# Reading a Nanobody Interface, One Substitution at a Time

The surface at stake is a patch where helix, strand and loop meet. Oily side chains sit in it beside polar ones that can form hydrogen bonds, and lysines add positive charge. It belongs to the molybdopterin synthase sulfur carrier subunit of an unclassified euryarchaeote, a small protein that supplies sulfur for making the molybdenum cofactor. The binder covering it is a nanobody, a single antibody domain that makes contact mostly through three loops, CDR1, CDR2 and CDR3.

Target sequence: MGDAVKAWKISILAFGPLREHIGKEKIELSIVTKTTVMDVIKQFNLEKWVELGLKAAIDGNICSLNSILHDGAEIALLPPVSGG

Starting binder sequence: QVQLVESGGRLVQTGGSLRLSCAASGDLSGVKDMGWFRQAPGKEREFVAAINRDTGFPYYADSVAGRFTISRDNAKNTVALQMNSLKPEDTAIYYCAASLGGILILKVDYWGQGTQVTVSS

Structure prediction before any mutation:
């Protein structure tokens, strides 16, 4: 009986000032637990950005921060738009 | 002010299993992520796995996901890495690492001395 843990690859893309905050534009991770976009935000210490209007997209589609990730998900973290 | 001591590295055969342990001591109040990096001969040190001490959230490098499992025991201030289905390319010095308030894959504040893992054909 093979009991291999199914791991999900995810990519996190940071844009604008989030790139500077995180120090990278793209981070690839594998996860083994049910994970939401908000869980990623919390792990990366970005809760204050949520208060400022941070948006997220999964595979190019704007989503709720409570959205559950899937294998191969590409999560874009989109900073709030500055004036102008 | 944080000391990390690894144990458990040894020679194993391809397909084998090994469990590494890291004991942390000192002032751990600011430490969030703990985990492991490794460095193979002639290569850069690379991230392996991390676990958040507060939440228990684990995450892994793609090359080890599904084969390695990181765990924590906060009562003993240890983290462990269970390594299954080992391959020769897993041969490396494995370093315990800790991050003060940060994310281990992005920033390491403390390193252990390392423990050698050798996977033979």
């Amino acid at each position: 009986m093979g009991d291999a843990v199914k791991a999900w690859k995810i990519s996190i893309l940071a844009f604008g000032p989030l790139r500077e905050h995180i120090g990278k534009e793209k981070i690839e991770l594998s996860i083994v637990t049910k994970t939401t976009v908000m869980d990623v935000i919390k792990q990366f210490n970005l809760e204050k950005w949520v208060e400022l209007g941070l948006k997220a997209a999964i595979d190019g589609n704007i989503c709720s921060l409570n959205s559950i990730l899937h294998d191969g998900a590409e999560i874009a973290l989109l900073p709030p738009v500055s004036g102008g | 002010q944080v000391q990390l001591v690894e144990s458990g590295g040894r020679l194993v055969q391809t397909g084998g299993s090994l469990r590494l342990s890291c004991a942390a001591s000192g002032d751990l109040s600011g430490v969030k992520d703990m985990g492991w990096f490794r460095q193979a001969p002639g290569k850069e040190r690379e991230f392996v796995a991390a676990i958040n001490r507060d939440t228990g959230f684990p995450y892994y490098a793609d090359s080890v996901a599904g084969r390695f499992t990181i765990s924590r025991d906060n009562a003993k201030n240890t983290v462990a890495l269970q390594m299954n289905s080992l391959k020769p390319e897993d041969t490396a010095i494995y370093y315990c690492a800790a991050s003060l308030g940060g994310i281990l894959i992005l920033k390491v504040d403390y390193w252990g001395q390392g423990t050698q893992v050798t996977v033979s054909s």

Residues are numbered sequentially along each chain as shown, not by an antibody scheme. Both the structures and the outcomes here are computed, the outcomes from how each predicted interface scores; nothing has been measured.

In the starting model, the binder's Asp33 (CDR1) and Asn52 (CDR2) hydrogen-bond to the target's Gln43. Phe57 and Tyr59 of CDR2 also lie against Gln43, with Phe57 reaching Thr35 and Tyr59 reaching Leu29. In the framework, Tyr60 pairs backbone to backbone with Ser30, and Asp62 forms a salt bridge with Lys9. CDR3 brings Ile103 to Phe44. This design is the first reference, and each candidate is compared with the reference of the moment.

## Candidate 1: Leu106Val

Leu106, in CDR3, nestles among the target's Ile22, Lys24, Ile27 and Phe44. The substitution trims it to valine, which is still oily but shorter. I'm tempted to drop Leu106Val from the panel. Would that mean missing a better binder?

Result: Yes, keep it; it is predicted to bind better, and it becomes the reference. Val106 now rests on Gly23 and Ile27, while the binder's Lys32 gains a hydrogen bond to Asn45. The smaller side chain probably suits this spot better, even though it meets fewer residues.

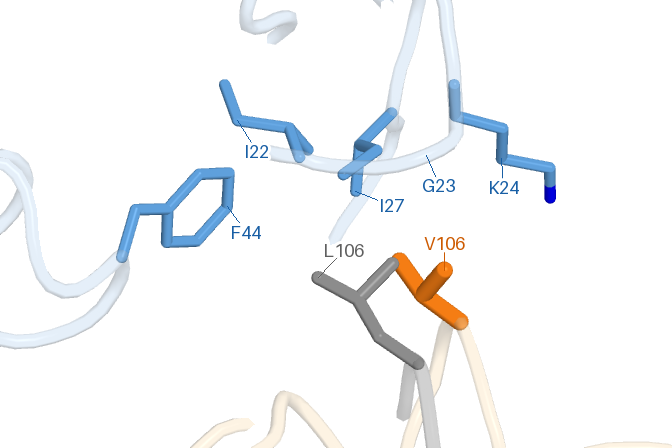
Close-up of Leu106Val, with the old side chain in gray, the new one in orange and the target's Ile22, Gly23, Lys24, Ile27 and Phe44 in blue. Here and below, any dashes link polar atoms that lie close in one sampled model; a bond that most other predictions lack is treated as absent in the text.

## Candidate 2: Gly102Ile

Gly102 sits in CDR3 and has no lasting contact with the target. Isoleucine gives it a sizeable oily side chain. With Gly102Ile, is binding to the target tightened or loosened?

Result: Loosened, by the look of it, and the predicted loss is large, so the reference stays. Ile102 finds no lasting partner either. Nearby, Ile105 gains Leu29 while Val106 loses Ile27. An oily side chain with nothing to rest on probably brings little benefit.

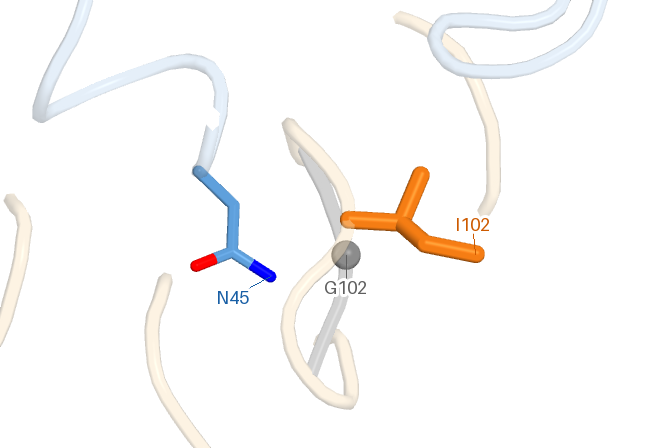
Close-up of Gly102Ile, with the target's Asn45.

## Candidate 3: Lys32Arg, Pro58Glu and Gly102Ile

Three substitutions arrive together. Lys32, in CDR1, hydrogen-bonds to Asn45 and lies against it; Pro58, in CDR2, only grazes Val32; Gly102 touches nothing steadily. Is the trio an upgrade over the running best for binding?

Result: No, it's a downgrade, and a large one by prediction. The reference is unchanged. Arg32 bonds to Asn45 and to the backbone of Gln43, Glu58 settles against Val32, and Ile102 meets Gln43 and Phe44. Yet the whole binder shifts, costing Gly101 its hydrogen bond to Asn45 and Ile103 its contact with Phe44. Those losses may outweigh the gains, but the trio cannot show which substitution is to blame.

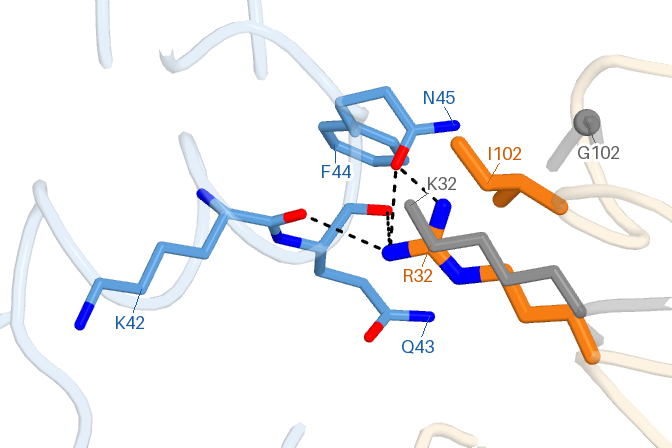
Close-up of Lys32Arg and Gly102Ile, with the target's Lys42, Gln43, Phe44 and Asn45.

## Candidate 4: Phe57Leu, Gly101Arg and Val106Ile

Phe57 lies against Thr35 and Gln43. Gly101, in CDR3, hydrogen-bonds to Asn45 through its own backbone, and Val106 rests on Gly23 and Ile27. Does changing all three weaken the interaction between the binder and the target?

Result: Yes, it is predicted to weaken the interaction, and severely. The reference holds. The model cannot place this binder with any certainty, so there are no new contacts to read. One plausible strain is the long, charged arginine where glycine had no side chain, but the three effects cannot be separated.

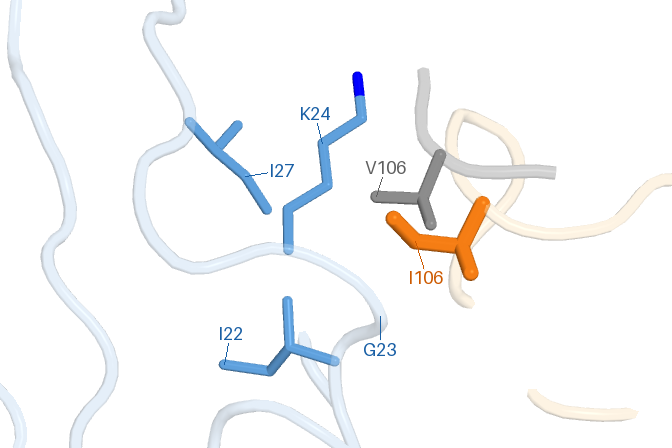
Close-up of Val106Ile, with the target's Ile22, Gly23, Lys24 and Ile27.

## Candidate 5: Thr55Tyr, Pro58Arg and Tyr59Ile

All three positions are in CDR2. Thr55 lightly brushes Gln43, Pro58 does the same to Val32, and Tyr59 lies against Leu29 and Gln43. Could this set weaken the interaction with the target?

Result: Yes, it likely weakens it, with a large predicted drop, and the reference is kept. Again the binder's placement is too uncertain for its contacts to be trusted. Isoleucine lacks tyrosine's aromatic ring and its polar hydroxyl, which may matter beside both an oily and a polar neighbor. The other two changes could contribute as well.

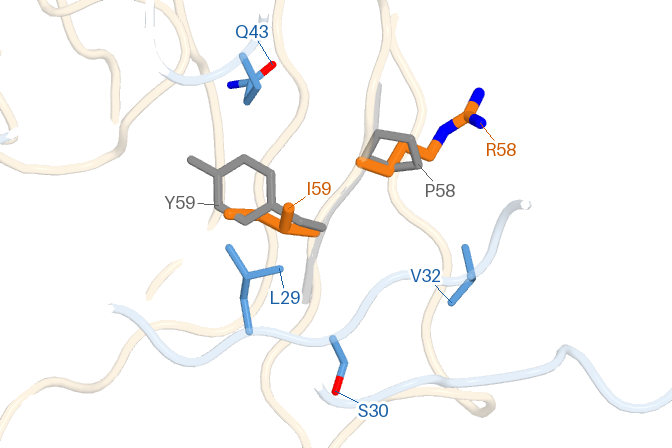
Close-up of Tyr59Ile and Pro58Arg, with the candidate laid onto the earlier design's pose, near the target's Leu29, Ser30, Val32 and Gln43.

## Candidate 6: Phe57Ser, Gly101Gln and Val106Ser

The reference has Phe57 against Thr35 and Gln43, Gly101 bonded through its backbone to Asn45, and Val106 on Gly23 and Ile27. Serine replaces both oily residues, and glutamine replaces the glycine. I'm tempted to drop this candidate from the panel. Would that mean missing a better binder?

Result: No, drop it; predicted binding declines sharply, and the reference remains. No reliable placement emerges. Two small polar side chains now stand where oily ones made contact, a likely cost, though the share owed to Gly101Gln is unknown.

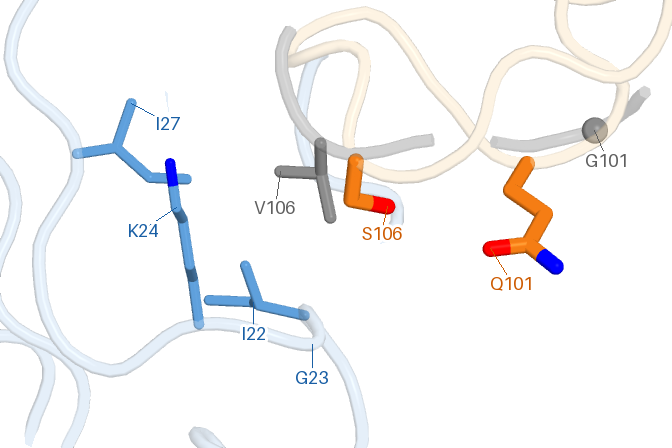
Close-up of Val106Ser and Gly101Gln, with the candidate laid onto the earlier design's pose, near the target's Ile22, Gly23, Lys24 and Ile27.

## Candidate 7: Thr55Tyr, Gly101Arg and Ile103Gly

Thr55 only skims Gln43, Gly101 offers its backbone hydrogen bond to Asn45, and Ile103 rests on Phe44. With these three substitutions, is binding to the target tightened or loosened?

Result: Loosened, by the look of it, and by a wide predicted margin. The reference does not change. Tyr55 reaches Lys42 and Phe57 picks up Ile31 and Asp39, but Arg101 and Gly103 make only glancing contacts, and Lys32 loses its bond to Asn45. Glycine has no side chain with which to cover Phe44, a probable part of the loss.

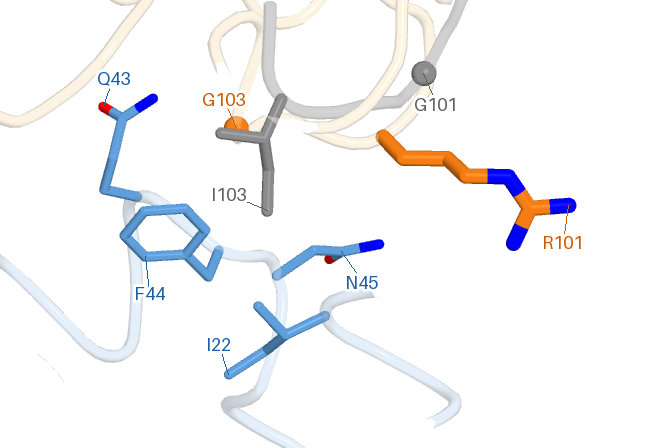
Close-up of Ile103Gly and Gly101Arg, with the target's Ile22, Gln43, Phe44 and Asn45.

## Candidate 8: Asp33Asn

Asp33, in CDR1, hydrogen-bonds to Gln43. Asparagine is nearly the same size and can also hydrogen-bond, but it carries no charge. Is Asp33Asn an upgrade over the running best for binding?

Result: No, it's a downgrade, with a large predicted loss, so the reference stands. The model no longer settles on a dependable placement. Since size hardly changes, the missing negative charge is the likeliest cause, although the contacts do not show why it matters so much.

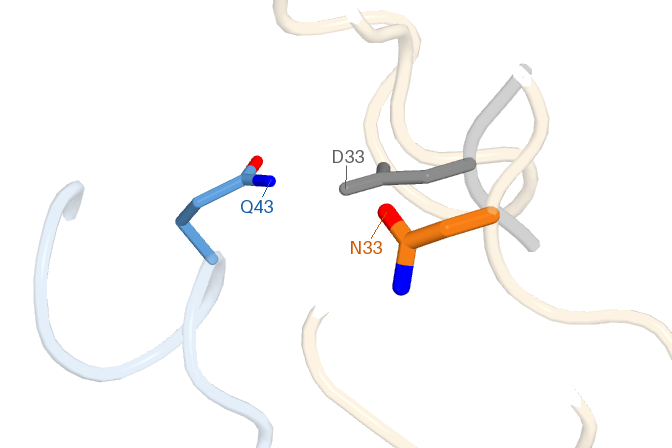
Close-up of Asp33Asn, with the target's Gln43.

## Candidate 9: Asp33Pro, Pro58Asp and Gly102Lys

Asp33 holds Gln43 by a hydrogen bond, Pro58 grazes Val32, and Gly102 has no steady partner. Does this combination weaken the interaction between the binder and the target?

Result: Yes, it weakens the interaction, again heavily by prediction. The reference carries on. The binder cannot be placed with confidence. Proline's side chain can neither hydrogen-bond to Gln43 nor carry a charge, which probably hurts, but the blame cannot be divided among the three.

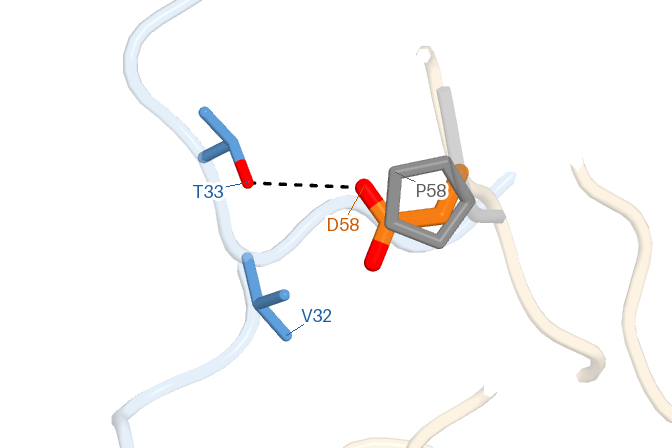
Close-up of Pro58Asp, with the target's Val32 and Thr33.

## Candidate 10: Asp33Gln

Here Asp33, with its hydrogen bond to Gln43, changes alone. Glutamine is longer than aspartate and uncharged. Could Asp33Gln weaken the interaction with the target?

Result: Yes, it likely weakens it, and the predicted loss is large. The reference is retained. Gln33 still forms a hydrogen bond, now to the backbone of Gln43, and Phe57 gains Ile31, but Lys32 lets go of Asn45. A hydrogen bond alone seems not to be enough here; the lost charge, the added length or both may be at fault.

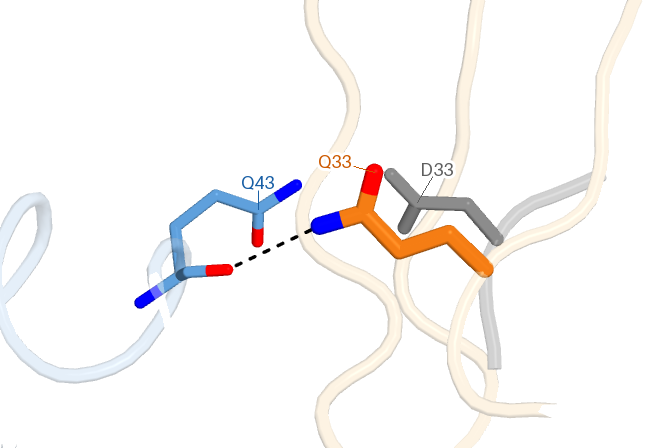
Close-up of Asp33Gln, with the target's Gln43.

## Candidate 11: Val106Ala

Val106 rests on Gly23 and Ile27. Alanine keeps the oily character but offers much less of it. I'm tempted to drop Val106Ala from the panel. Would that mean missing a better binder?

Result: No, drop it; binding is predicted to decline, plainly though not drastically. The reference stays put. Ala106 makes only faint contact with Ile22, Lys24 and Ile27, and Lys32 loses its hydrogen bond to Asn45. The side chain is probably too small to fill the space.

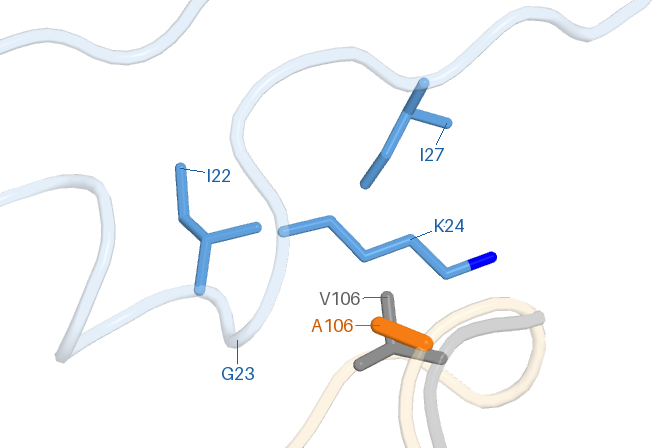
Close-up of Val106Ala, with the target's Ile22, Gly23, Lys24 and Ile27.

## Candidate 12: Pro58Glu, Ser99Thr and Gly102Ile

Pro58 skims Val32, while Ser99 and Gly102, both in CDR3, have no lasting contact with the target. With these three substitutions, is binding to the target tightened or loosened?

Result: Tightened, by the look of it; the predicted gain is clear, and this candidate becomes the reference. Ile102 lies against His21 and Phe44, and its backbone hydrogen-bonds to Gln43. Ile103 adds Ile27 and Ile105 adds Leu29, while Gly101 loses its bond to Asn45 and Val106 its contact with Ile27. Glu58 stays at the fringe, and Thr99 touches nothing. The larger oily contact probably helps, but Gly102Ile did badly alone, so the credit belongs to the set.

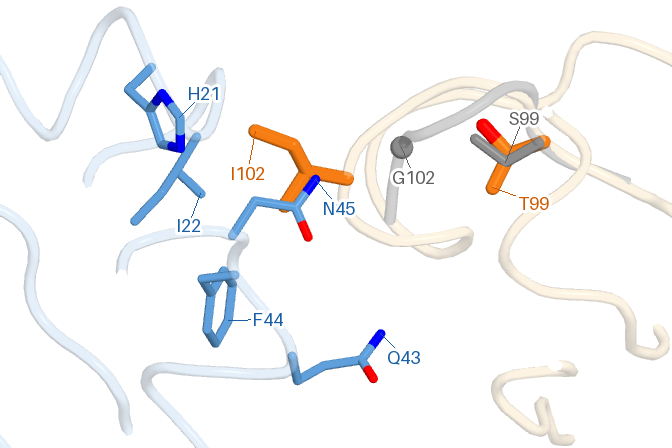
Close-up of Gly102Ile and Ser99Thr, with the target's His21, Ile22, Gln43, Phe44 and Asn45.

## Candidate 13: Lys32Gly

In the new reference, Lys32 lies against Gln43 and hydrogen-bonds both to that residue's backbone and to Asn45. Glycine removes the side chain altogether. Is Lys32Gly an upgrade over the running best for binding?

Result: No, it's a downgrade, and a large one by prediction. The reference remains in place. Gly32 has no lasting contact with the target. The simplest reading is that nothing is left to reach Gln43 and Asn45.

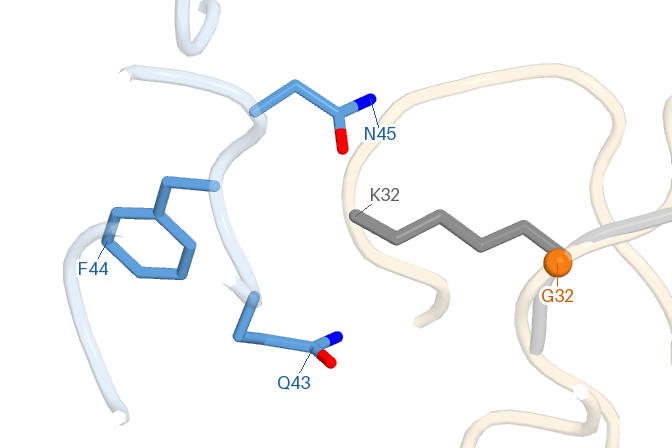
Close-up of Lys32Gly, with the target's Gln43, Phe44 and Asn45.

## Candidate 14: Lys32Thr, Tyr59Thr and Ile105Met

Lys32 holds Gln43 and Asn45, while Tyr59 and Ile105 both rest on Leu29. Does altering all three weaken the interaction between the binder and the target?

Result: Yes, the interaction is predicted to be far weaker, and the reference survives. No trustworthy placement results. Threonine is shorter than lysine and uncharged, and at position 59 it gives up an aromatic ring. Either could hurt, and Ile105Met cannot be judged from this set.

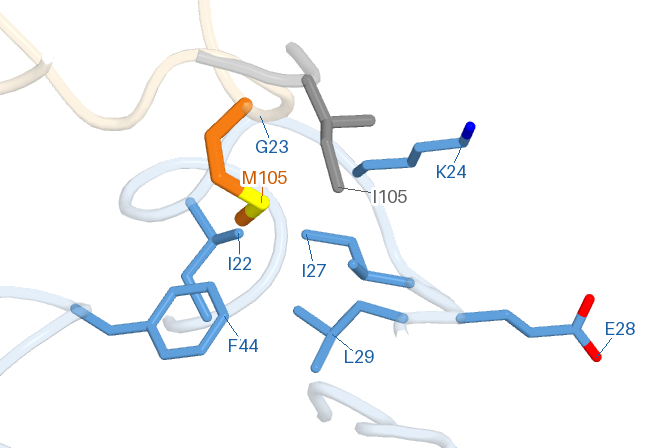
Close-up of Ile105Met, with the candidate laid onto the earlier design's pose, near the target's Ile22, Gly23, Lys24, Ile27, Glu28, Leu29 and Phe44.

## Candidate 15: Lys32Tyr

Lys32 again starts with its hold on Gln43 and Asn45. Tyrosine is large and can hydrogen-bond, but it is aromatic and uncharged. Could Lys32Tyr weaken the interaction with the target?

Result: Yes, it likely weakens it, with a large predicted loss. The reference is not replaced. Tyr32 actually bonds to the backbones of Lys42, Gln43 and Asn45. Elsewhere, though, Ile102 leaves Phe44, Ile105 leaves Leu29 and Val106 leaves Gly23. The bulky ring may gain its contacts at the expense of CDR3.

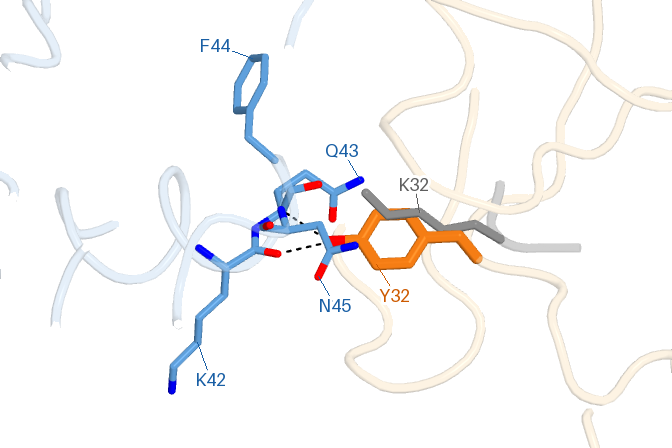
Close-up of Lys32Tyr, with the target's Lys42, Gln43, Phe44 and Asn45.

## Candidate 16: Val106Tyr

Val106 now rests on Gly23 and Lys24. Tyrosine is much larger. I'm tempted to drop Val106Tyr from the panel. Would that mean missing a better binder?

Result: No, drop it; predicted binding falls steeply, and the reference is unmoved. Tyr106 meets Lys24 and Ile27, while Ile103 trades Ile27 for Leu29. The contacts look respectable and do not explain the drop; excess bulk is a reasonable guess.

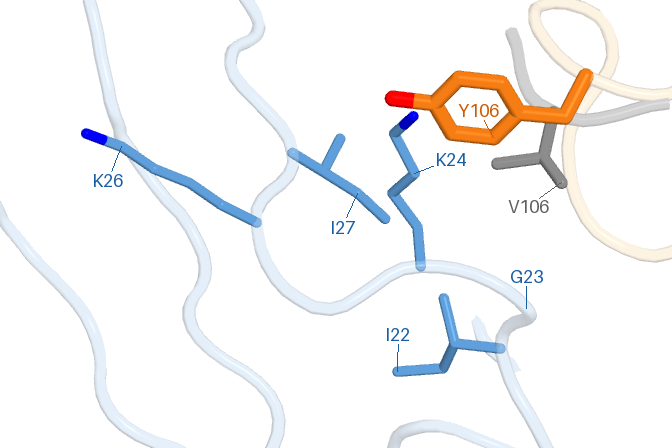
Close-up of Val106Tyr, with the target's Ile22, Gly23, Lys24, Lys26 and Ile27.

## Candidate 17: Val106Asp

The same valine, resting on Gly23 and Lys24, becomes a small, negatively charged aspartate. With Val106Asp, is binding to the target tightened or loosened?

Result: Loosened, by the look of it, with a large predicted loss, so the reference stands. Asp106 keeps no lasting contact, and Ile105 loses Leu29. A charged side chain is probably a poor substitute for an oily one here, even with Lys24 nearby.

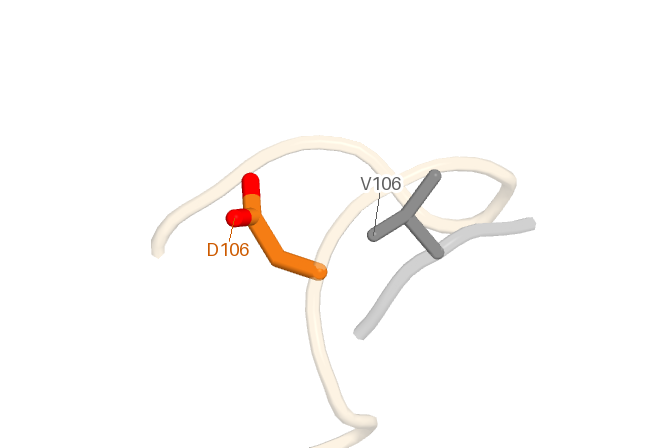
Close-up of Val106Asp, with the old binder laid onto the new pose and no target residue close enough to be drawn.

## The best design

The best design is candidate 12, which carries Leu106Val, Pro58Glu, Ser99Thr and Gly102Ile. It is predicted to bind far better than the starting design.

Final binder sequence: QVQLVESGGRLVQTGGSLRLSCAASGDLSGVKDMGWFRQAPGKEREFVAAINRDTGFEYYADSVAGRFTISRDNAKNTVALQMNSLKPEDTAIYYCAATLGIILIVKVDYWGQGTQVTVSS

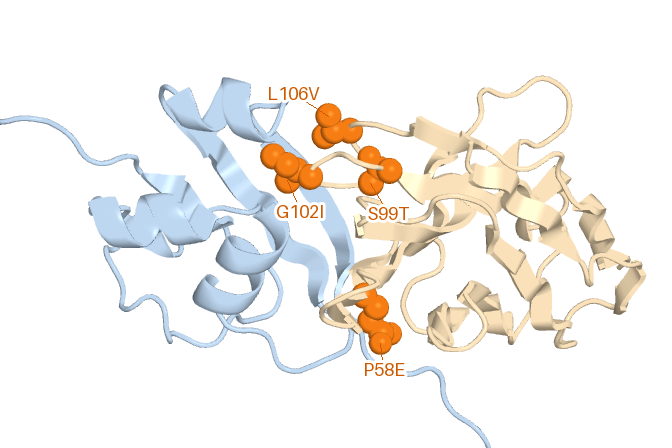
The whole final complex, with the target in pale blue, the binder in pale orange and the side chains that differ from the start as orange spheres.

## What this target wants from a binder

The predictions favor a charged, polar CDR1 facing Gln43 and Asn45. Position 32 wants lysine: glycine and tyrosine each fail alone, while arginine and threonine fail only in company, so they are less clearly excluded. Position 33 wants aspartate, since neither asparagine nor glutamine replaces it.

In CDR2, aromatic residues at 57 and 59 look worth keeping beside Thr35, Gln43 and Leu29, though their replacements were tried only in groups. Asn52, Tyr60 and Asp62 also hold the target in the final model, but none was varied.

CDR3 should present oily side chains of the right size to Ile27, Leu29 and Phe44. Position 106 is the best mapped: valine is favored over leucine, alanine is too slight, and tyrosine and aspartate do badly. Isoleucine at 103 and 105 fits the pattern, with only grouped evidence. Isoleucine at 102 depends on its surroundings, failing alone and succeeding alongside Pro58Glu and Ser99Thr.

What to avoid, then, is removing charge from CDR1, placing polar or bulky groups at 106, and judging a candidate by its number of contacts, since several gained contacts and still fared worse.